# A nanobody against a PqqD family protein

The target was a bacterial protein of the PqqD family, possibly a single domain of it.

Target sequence: MRRFNQGYFQKAGYSTQKRKGMTDPVYKQNKEVIFRQEQEEAILFNPDNSDIVFINSTGCFIWDLCNGKNSQKDIIDTMLNEFDTTKDKAEEDLSKFLSDLESRKFVEKVQ

The site lay across a set of strands and adjoining loops. There the target displayed hydrophobic Ile34, Ile43, Phe45, Pro47, Ile52 and Phe54, bordered by charged Arg36, Glu38 and Glu41. The binder was a nanobody of 113 residues.

Starting design: DVQLQASGGGSVQAGGSLRLSCVASQNISRFFAMGWYRQVPGSQRERVALILDDFTKYAGSVEGRFTISRDNAKNSIYLQMNNLKPEDSAVYYCRAQYRNSYWGQGTQVTVSS

A model of the two together, with the target as the first chain:
């Protein structure tokens, strides 16, 4: 079981919002994003806006699951099976991570 | 800390050419992406060219006229600007990106009709 790494960015930049009447959105990687694995972290670069983020191994795990088929619930279930974490922690951290990636156009919602 | 020095700006008539240079104080192979941006007073800085490894991308307004290139041995990137138009007049800045973003001081390009 992998150790849960708190936070998903090497350089923090996110907002928190509570959701009411929450849907269970599905996210997929923006196909234009350039991914580069660099040892224990990876780089996401959006060539449309020149935005760059560094993500740790937990972030990479989540990034691989943003395939247009997994809802946030599906990702949380997978995280609880693979990492030593709690449901509440995983839900909060995942929501912040996906919201930040979406706002920076690294992922997009599937209708 | 990283310092970028842009040069090569100047005045030219429409249809002319200029070549901008940006020299880094450190090995540019450390950066993930580099690029050229331009700004006119009162507007936001806009990217005109991007390079990372062999991938390049251009703003539509300059595609086919501008060429970005990279020379790791000279710690430099360049912007070859051909068939210049008055709309290309701006202060041009180079940028280097990795964990941090670094900007050069601007170099003025002025294209007269």
């Amino acid at each position: 079981m992998r150790r849960f790494n708190q936070g998903y960015f090497q350089k923090a930049g996110y907002s928190t919002q509570k959701r009411k009447g929450m849907t269970d959105p599905v996210y997929k990687q923006n196909k234009e994003v350039i991914f580069r694995q660099e040892q224990e972290e990876a780089i996401l670069f959006n060539p449309d806006n020149s935005d760059i983020v560094f993500i740790n191994s937990t972030g990479c795990f989540i990034w691989d699951l943003c395939n247009g088929k997994n809802s946030q619930k599906d990702i949380i279930d997978t995280m609880l099976n693979e990492f030593d974490t709690t449901k509440d922690k995983a839900e909060e951290d995942l929501s912040k991570f996906l919201s930040d990636l979406e706002s920076r156009k690294f992922v997009e919602k599937v209708q | 800390d990283v310092q970028l020095q842009a040069s090569g700006g100047g005045s030219v008539q429409a249809g002319g050419s200029l070549r901008l240079s940006c020299v880094a104080s450190q090995n540019i192979s450390r950066f993930f992406a580099m690029g050229w941006y331009r700004q006119v007073p009162g507007s936001q800085r806009e990217r005109v060219a991007l390079i990372l490894d062999d991938f390049t991308k251009y703003a539509g307004s300059v595609e086919g006229r501008f060429t970005i290139s990279r020379d790791n041995a000279k710690n430099s990137i360049y912007l070859q600007m051909n068939n210049l138009k008055p709309e290309d007049s701006a202060v041009y800045y180079c940028r280097a990106q990795y964990r941090n973003s670094y900007w050069g001081q601007g170099t003025q390009v002025t294209v007269s009709s």

Numbering runs sequentially along each chain and follows no antibody scheme. Each step made replacements in the best design so far, initially this one, and was compared with it. All structures and effects described here were computed, and none was tested by experiment.

## The edge of CDR1

In step 1, the predicted affinity of the I28L, S29F, R30I variant sank far below that of the starting design. None of the original residues touched the target steadily, yet no reliable binding pose emerged, so lost contacts did not explain the result. The added hydrophobic bulk may have disturbed the loop's shape.

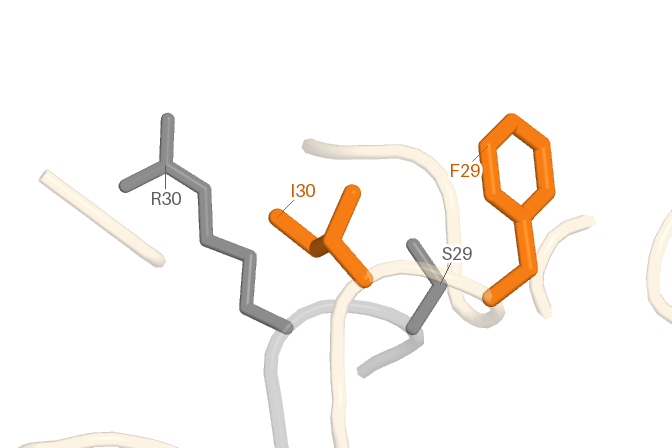
R30I and S29F, with no target residue near enough to draw; close-ups show old side chains in gray, new ones in orange and target residues in blue. The close-ups each come from a single predicted structure, whose polar contacts are dashed; a bond that most other predictions lack is treated as absent in the text.

## CDR3 and the neighboring loops

Step 2 made Y98G, which, per the model, severely impaired recognition of the target. The binder's Tyr98 had hydrogen-bonded to target Glu38 and rested against target Phe54. Glycine could do neither and probably loosened the loop as well, and the complex no longer took a clear form.

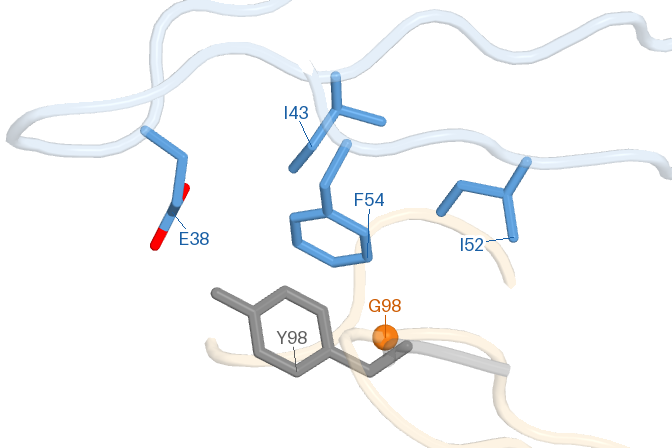
Y98G beside target Glu38, Ile43, Ile52 and Phe54.

With Y98R in step 3, the binder was predicted to grip the target far worse. Arginine might in principle have paired with target Glu38, but no dependable pose was found. A long, flexible side chain was apparently a poor substitute for a ring against target Phe54.

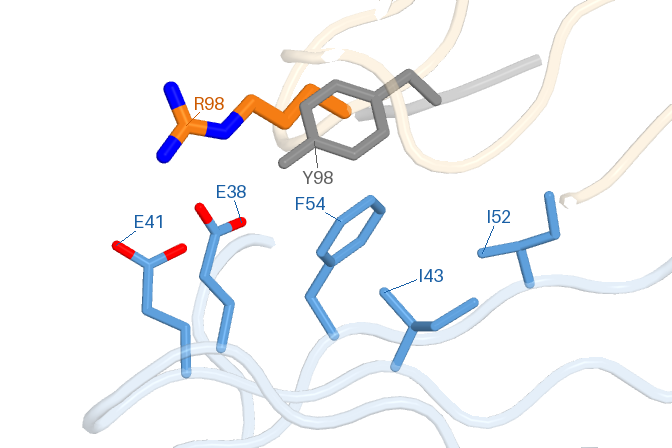
Y98R near target Glu38, Glu41 and Phe54.

In the F55Y, Y98N variant of step 4, the modelled bond with the target was weaker than in the starting design. The binder's Tyr55 covered target Ile34 and Pro47 as phenylalanine had. Its Asn98 lost the hydrogen bond to target Glu38 and only grazed target Ile52 and Phe54, making this the likelier source of the loss.

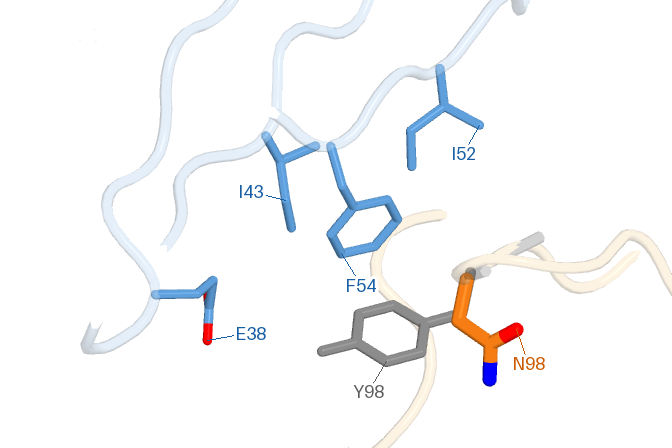
Y98N with target Glu38, Ile43, Ile52 and Phe54.

Incorporating F32Q, L50Y and R99S in step 5 was expected to reduce affinity sharply. The binder's Phe32 had lain against target Arg36, Ile43, Phe45 and Ile52, and its Leu50 against target Phe45 and Pro47. Its Arg99 had formed a salt bridge with target Glu41 and leaned on target Phe54. The pose became uncertain, but no single replacement could be blamed.

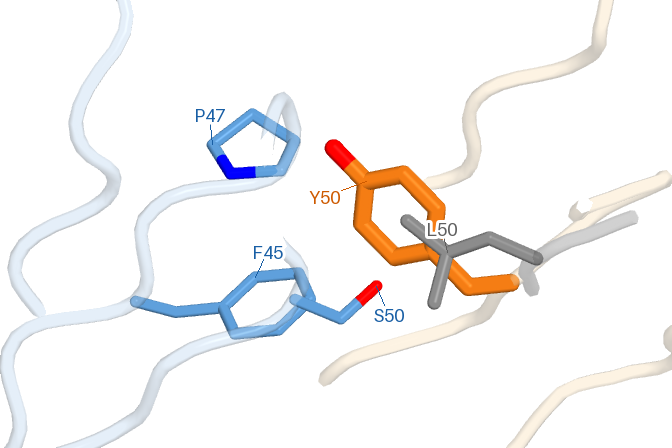
L50Y beside target Phe45, Pro47 and Ser50.

With Y98L present in step 6, the binder's predicted hold loosened greatly. Leucine was hydrophobic but offered neither a flat face to target Phe54 nor a hydroxyl to target Glu38. The lack of a convincing pose suggested that hydrophobicity alone was not enough here.

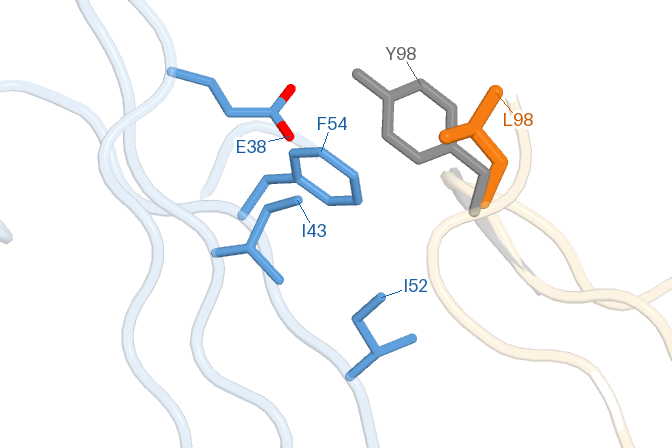
Y98L laid onto the earlier design's pose, near target Glu38 and Phe54.

In step 7, the R99I variant's computed affinity fell far below that of the starting design, and its placement was unresolved. The binder's Arg99 had combined its salt bridge to target Glu41 and its packing on target Phe54 with a backbone hydrogen bond to target Lys11. Isoleucine probably lacked both the reach and the charge for this spot.

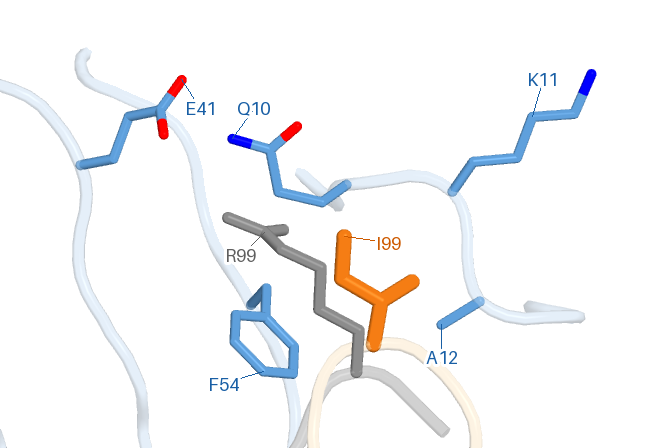
R99I among target Gln10, Lys11, Glu41 and Phe54.

Step 8 combined A33F, R95N and R99Y, which the model indicated would badly impair recognition. The binder's Ala33 had touched target Phe45, while its Arg95 had only brushed target Ser50. No trustworthy pose remained. Losing the charge of Arg99 again could have sufficed, although phenylalanine may also have crowded position 33.

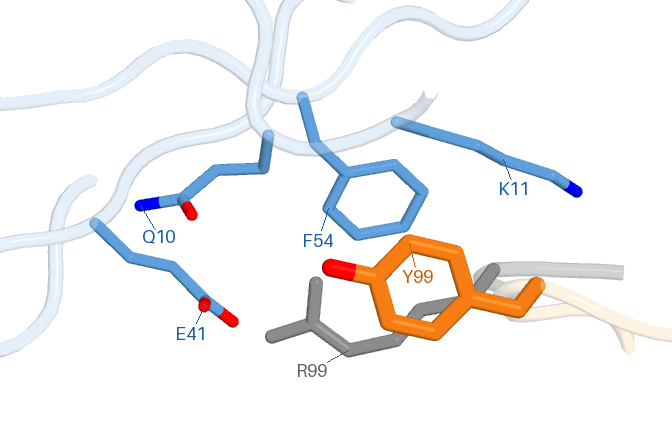
R99Y near target Gln10, Lys11, Glu41 and Phe54.

With F55W, Y98F and N100D in step 9, the predicted grip was much worse, and the binder found no settled position. Its Phe55 had covered target Ile34 and Pro47, and its Asn100 had made slight contact with target Lys11. Phe98 kept a ring but lacked the hydroxyl that had bonded to target Glu38, while Asp100 added negative charge. These effects could not be separated.

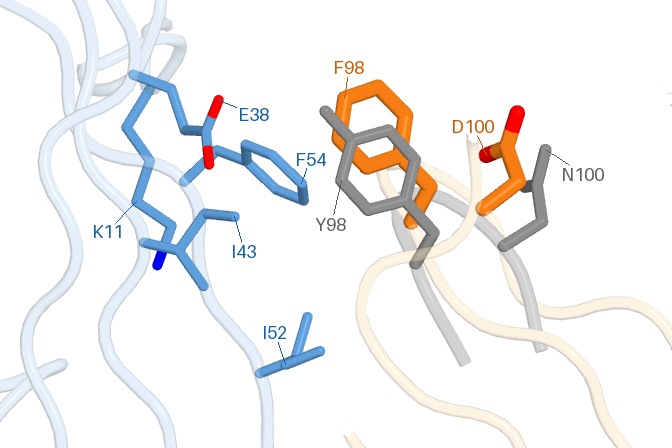
Y98F and N100D with target Lys11, Glu38 and Phe54.

In the K57S, Y98F, N100D variant of step 10, the computed bond was far weaker than in the starting design. The binder's Lys57 had touched target Pro47 and formed a salt bridge with target Asp48, which serine could not reproduce. The pose was again undefined, casting suspicion on the two CDR3 replacements shared with step 9.

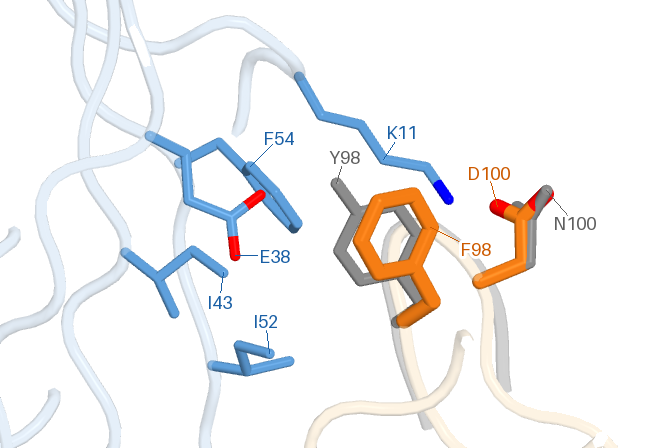
Y98F and N100D laid onto the earlier design's pose, near target Lys11, Glu38 and Phe54.

## CDR2 and CDR1 across the strands

Incorporating F55V in step 11 was predicted to cut affinity steeply, leaving the complex without a reliable arrangement. Valine was probably too short to span target Ile34 and Pro47 as the binder's Phe55 had.

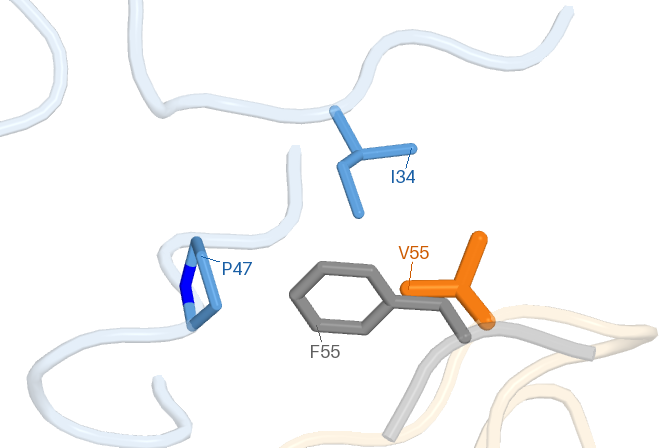
F55V beside target Ile34 and Pro47.

With F31L and F55W both present in step 12, the modelled hold tightened, and this variant became the best design so far. The binder's Phe31 had made no steady contact, whereas Leu31 nestled against target Arg36, Gln37, Glu38, Glu41 and Ile43. The broader ring of Trp55 kept target Ile34 and Pro47 and also reached target Phe45.

CDR1 rearranged its contacts too. The binder's Phe32 left target Arg36, Ile43 and Phe45, and its Arg30 hydrogen-bonded to the backbone of target Gln37, despite nearing the like charge of target Arg36. Either replacement could have supplied the gain.

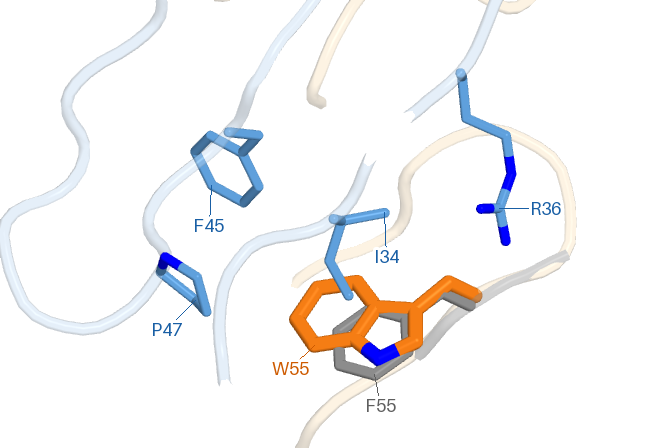
F55W with target Ile34, Arg36, Phe45 and Pro47, the old binder laid onto the new pose.

In step 13, the predicted affinity of the R30Y, L31R, K57M variant dropped far below that of the step 12 design, with no clear pose. The binder's Lys57 had by then only skimmed target Glu32 and Asp48. More plausibly, the loss came from replacing Arg30, which bonded to target Gln37, or from forcing a positive charge into Leu31's place beside target Arg36 and Ile43.

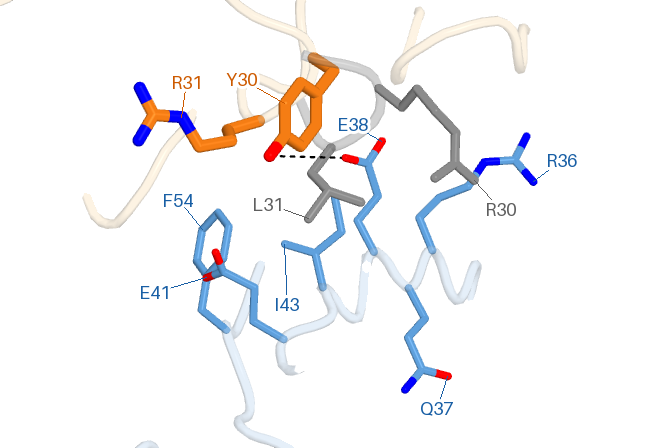
L31R and R30Y near target Arg36, Gln37, Glu38 and Ile43.

Step 14 made R30P, W55R and R95H, which by the model's account greatly impaired recognition. Proline could not replace the hydrogen bonding of the binder's Arg30, and Arg55 put a charge where tryptophan had covered hydrophobic target Ile34, Phe45 and Pro47. The binder's Arg95 had scarcely met the target. Any of the three may have contributed to the uncertain pose.

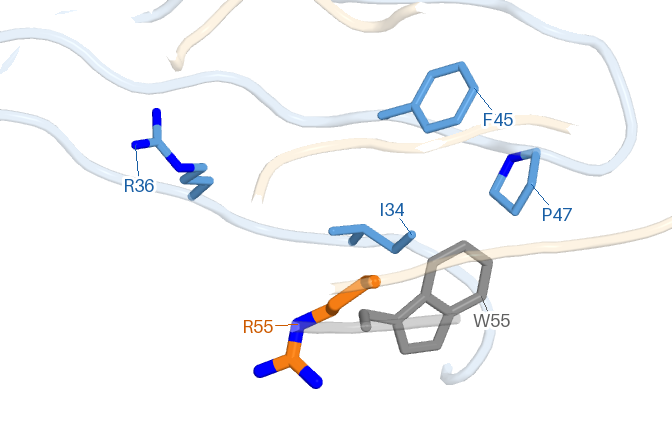
W55R facing target Ile34, Arg36, Phe45 and Pro47.

## The CDR3 tip and the center of the interface

With I28L, Y98H and S101N in step 15, the binder was predicted to grip better, and all three were carried forward. Its Tyr98 had by then been hydrogen-bonding to target Glu41; His98 gave up that bond but kept a ring against target Phe54. Binder positions 28 and 101 made no steady contact before or after. The contacts did not explain the gain, though the hydrogen bond was evidently dispensable in this setting.

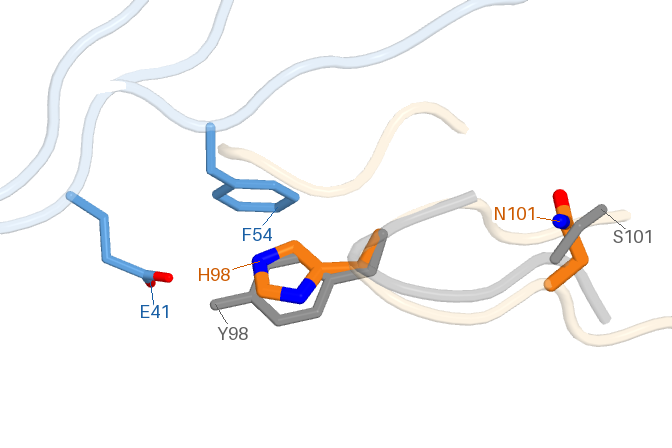
Y98H and S101N, with target Glu41 and Phe54.

In the L31F variant of step 16, the modelled bond was far weaker than in the step 15 design. The restored phenylalanine kept none of leucine's contacts, and the pose shifted. The binder's Phe32 returned to target Arg36, Ile43 and Phe45, while its Leu52 and Asp53 lost packing on target Arg36. This reversal isolated the value of Leu31, which presumably fitted a niche that a rigid ring could not.

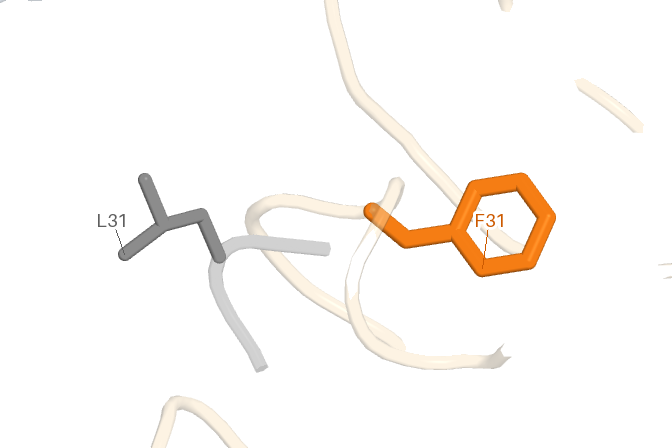
L31F, with the old binder laid onto the new pose and no target residue near enough to draw.

Incorporating A33V in step 17 was expected to boost affinity, and this variant became the best design so far. Like alanine, the binder's Val33 touched target Phe45, and its Leu31 now also reached target Ala42. The two extra methyl groups probably filled spare room at the hydrophobic center.

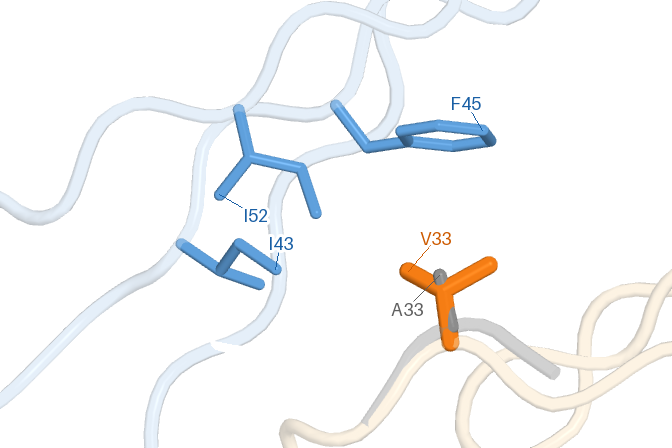
A33V beside target Ile43, Phe45 and Ile52.

With S29G, L50F and D53L present in step 18, the predicted hold loosened relative to step 17. The binder's Phe50 added target Pro47 to its contact with target Phe45, and Gly29 lost a faint contact with target Glu38. Its Leu53 lay against target Arg36 and Glu38 but gave up aspartate's salt bridge to that arginine. CDR1 also lost contact with target Gln37 and Ala42. These losses apparently outweighed gains elsewhere, including a salt bridge from binder Lys57 to target Glu32.

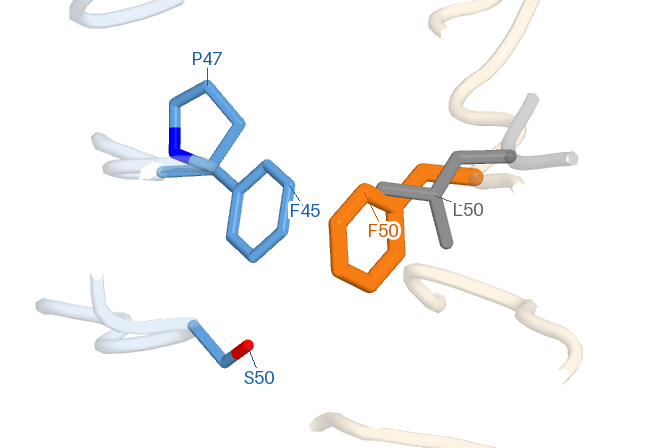
L50F beside target Phe45, Pro47 and Ser50.

## What the target asked of a binder

The best design overall came from step 17 and carried I28L, F31L, A33V, F55W, Y98H and S101N. Its predicted binding was far better than the starting design's, and its interface was modelled with confidence.

Final design: DVQLQASGGGSVQAGGSLRLSCVASQNLSRLFVMGWYRQVPGSQRERVALILDDWTKYAGSVEGRFTISRDNAKNSIYLQMNNLKPEDSAVYYCRAQHRNNYWGQGTQVTVSS

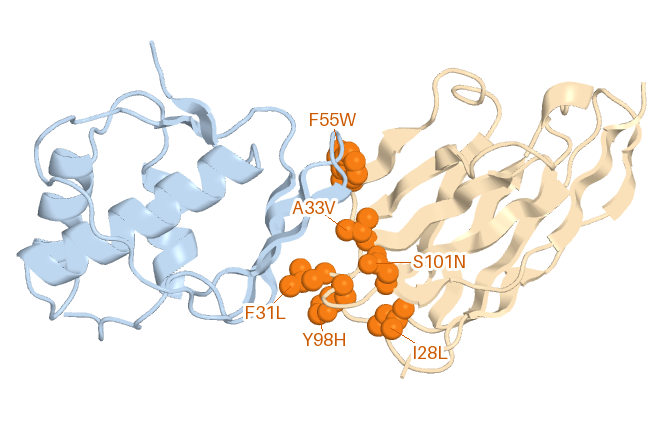
The whole final complex, with the target pale blue, the binder pale orange and side chains that differ from the start as orange spheres.

The predictions favored hydrophobic side chains of well-matched size at the center: binder Leu31 beside target Arg36 and Ile43, Val33 and Leu50 on target Phe45, and Leu52 across target Ile34, Ile43 and Phe45. Binder position 55 suited a large aromatic ring over target Ile34 and Pro47, and position 98 a polar ring, histidine or tyrosine, against target Phe54.

At the rim, the favored design matched charges. Binder Arg99 paired with target Glu41, Arg30 with target Glu38, and Asp53 and Asp54 with target Arg36, although only Arg99 was replaced on its own.

The clearest things to avoid, on these predictions, were phenylalanine at binder position 31, valine at 55, glycine, leucine or arginine at 98, and loss of the long, positive side chain at 99.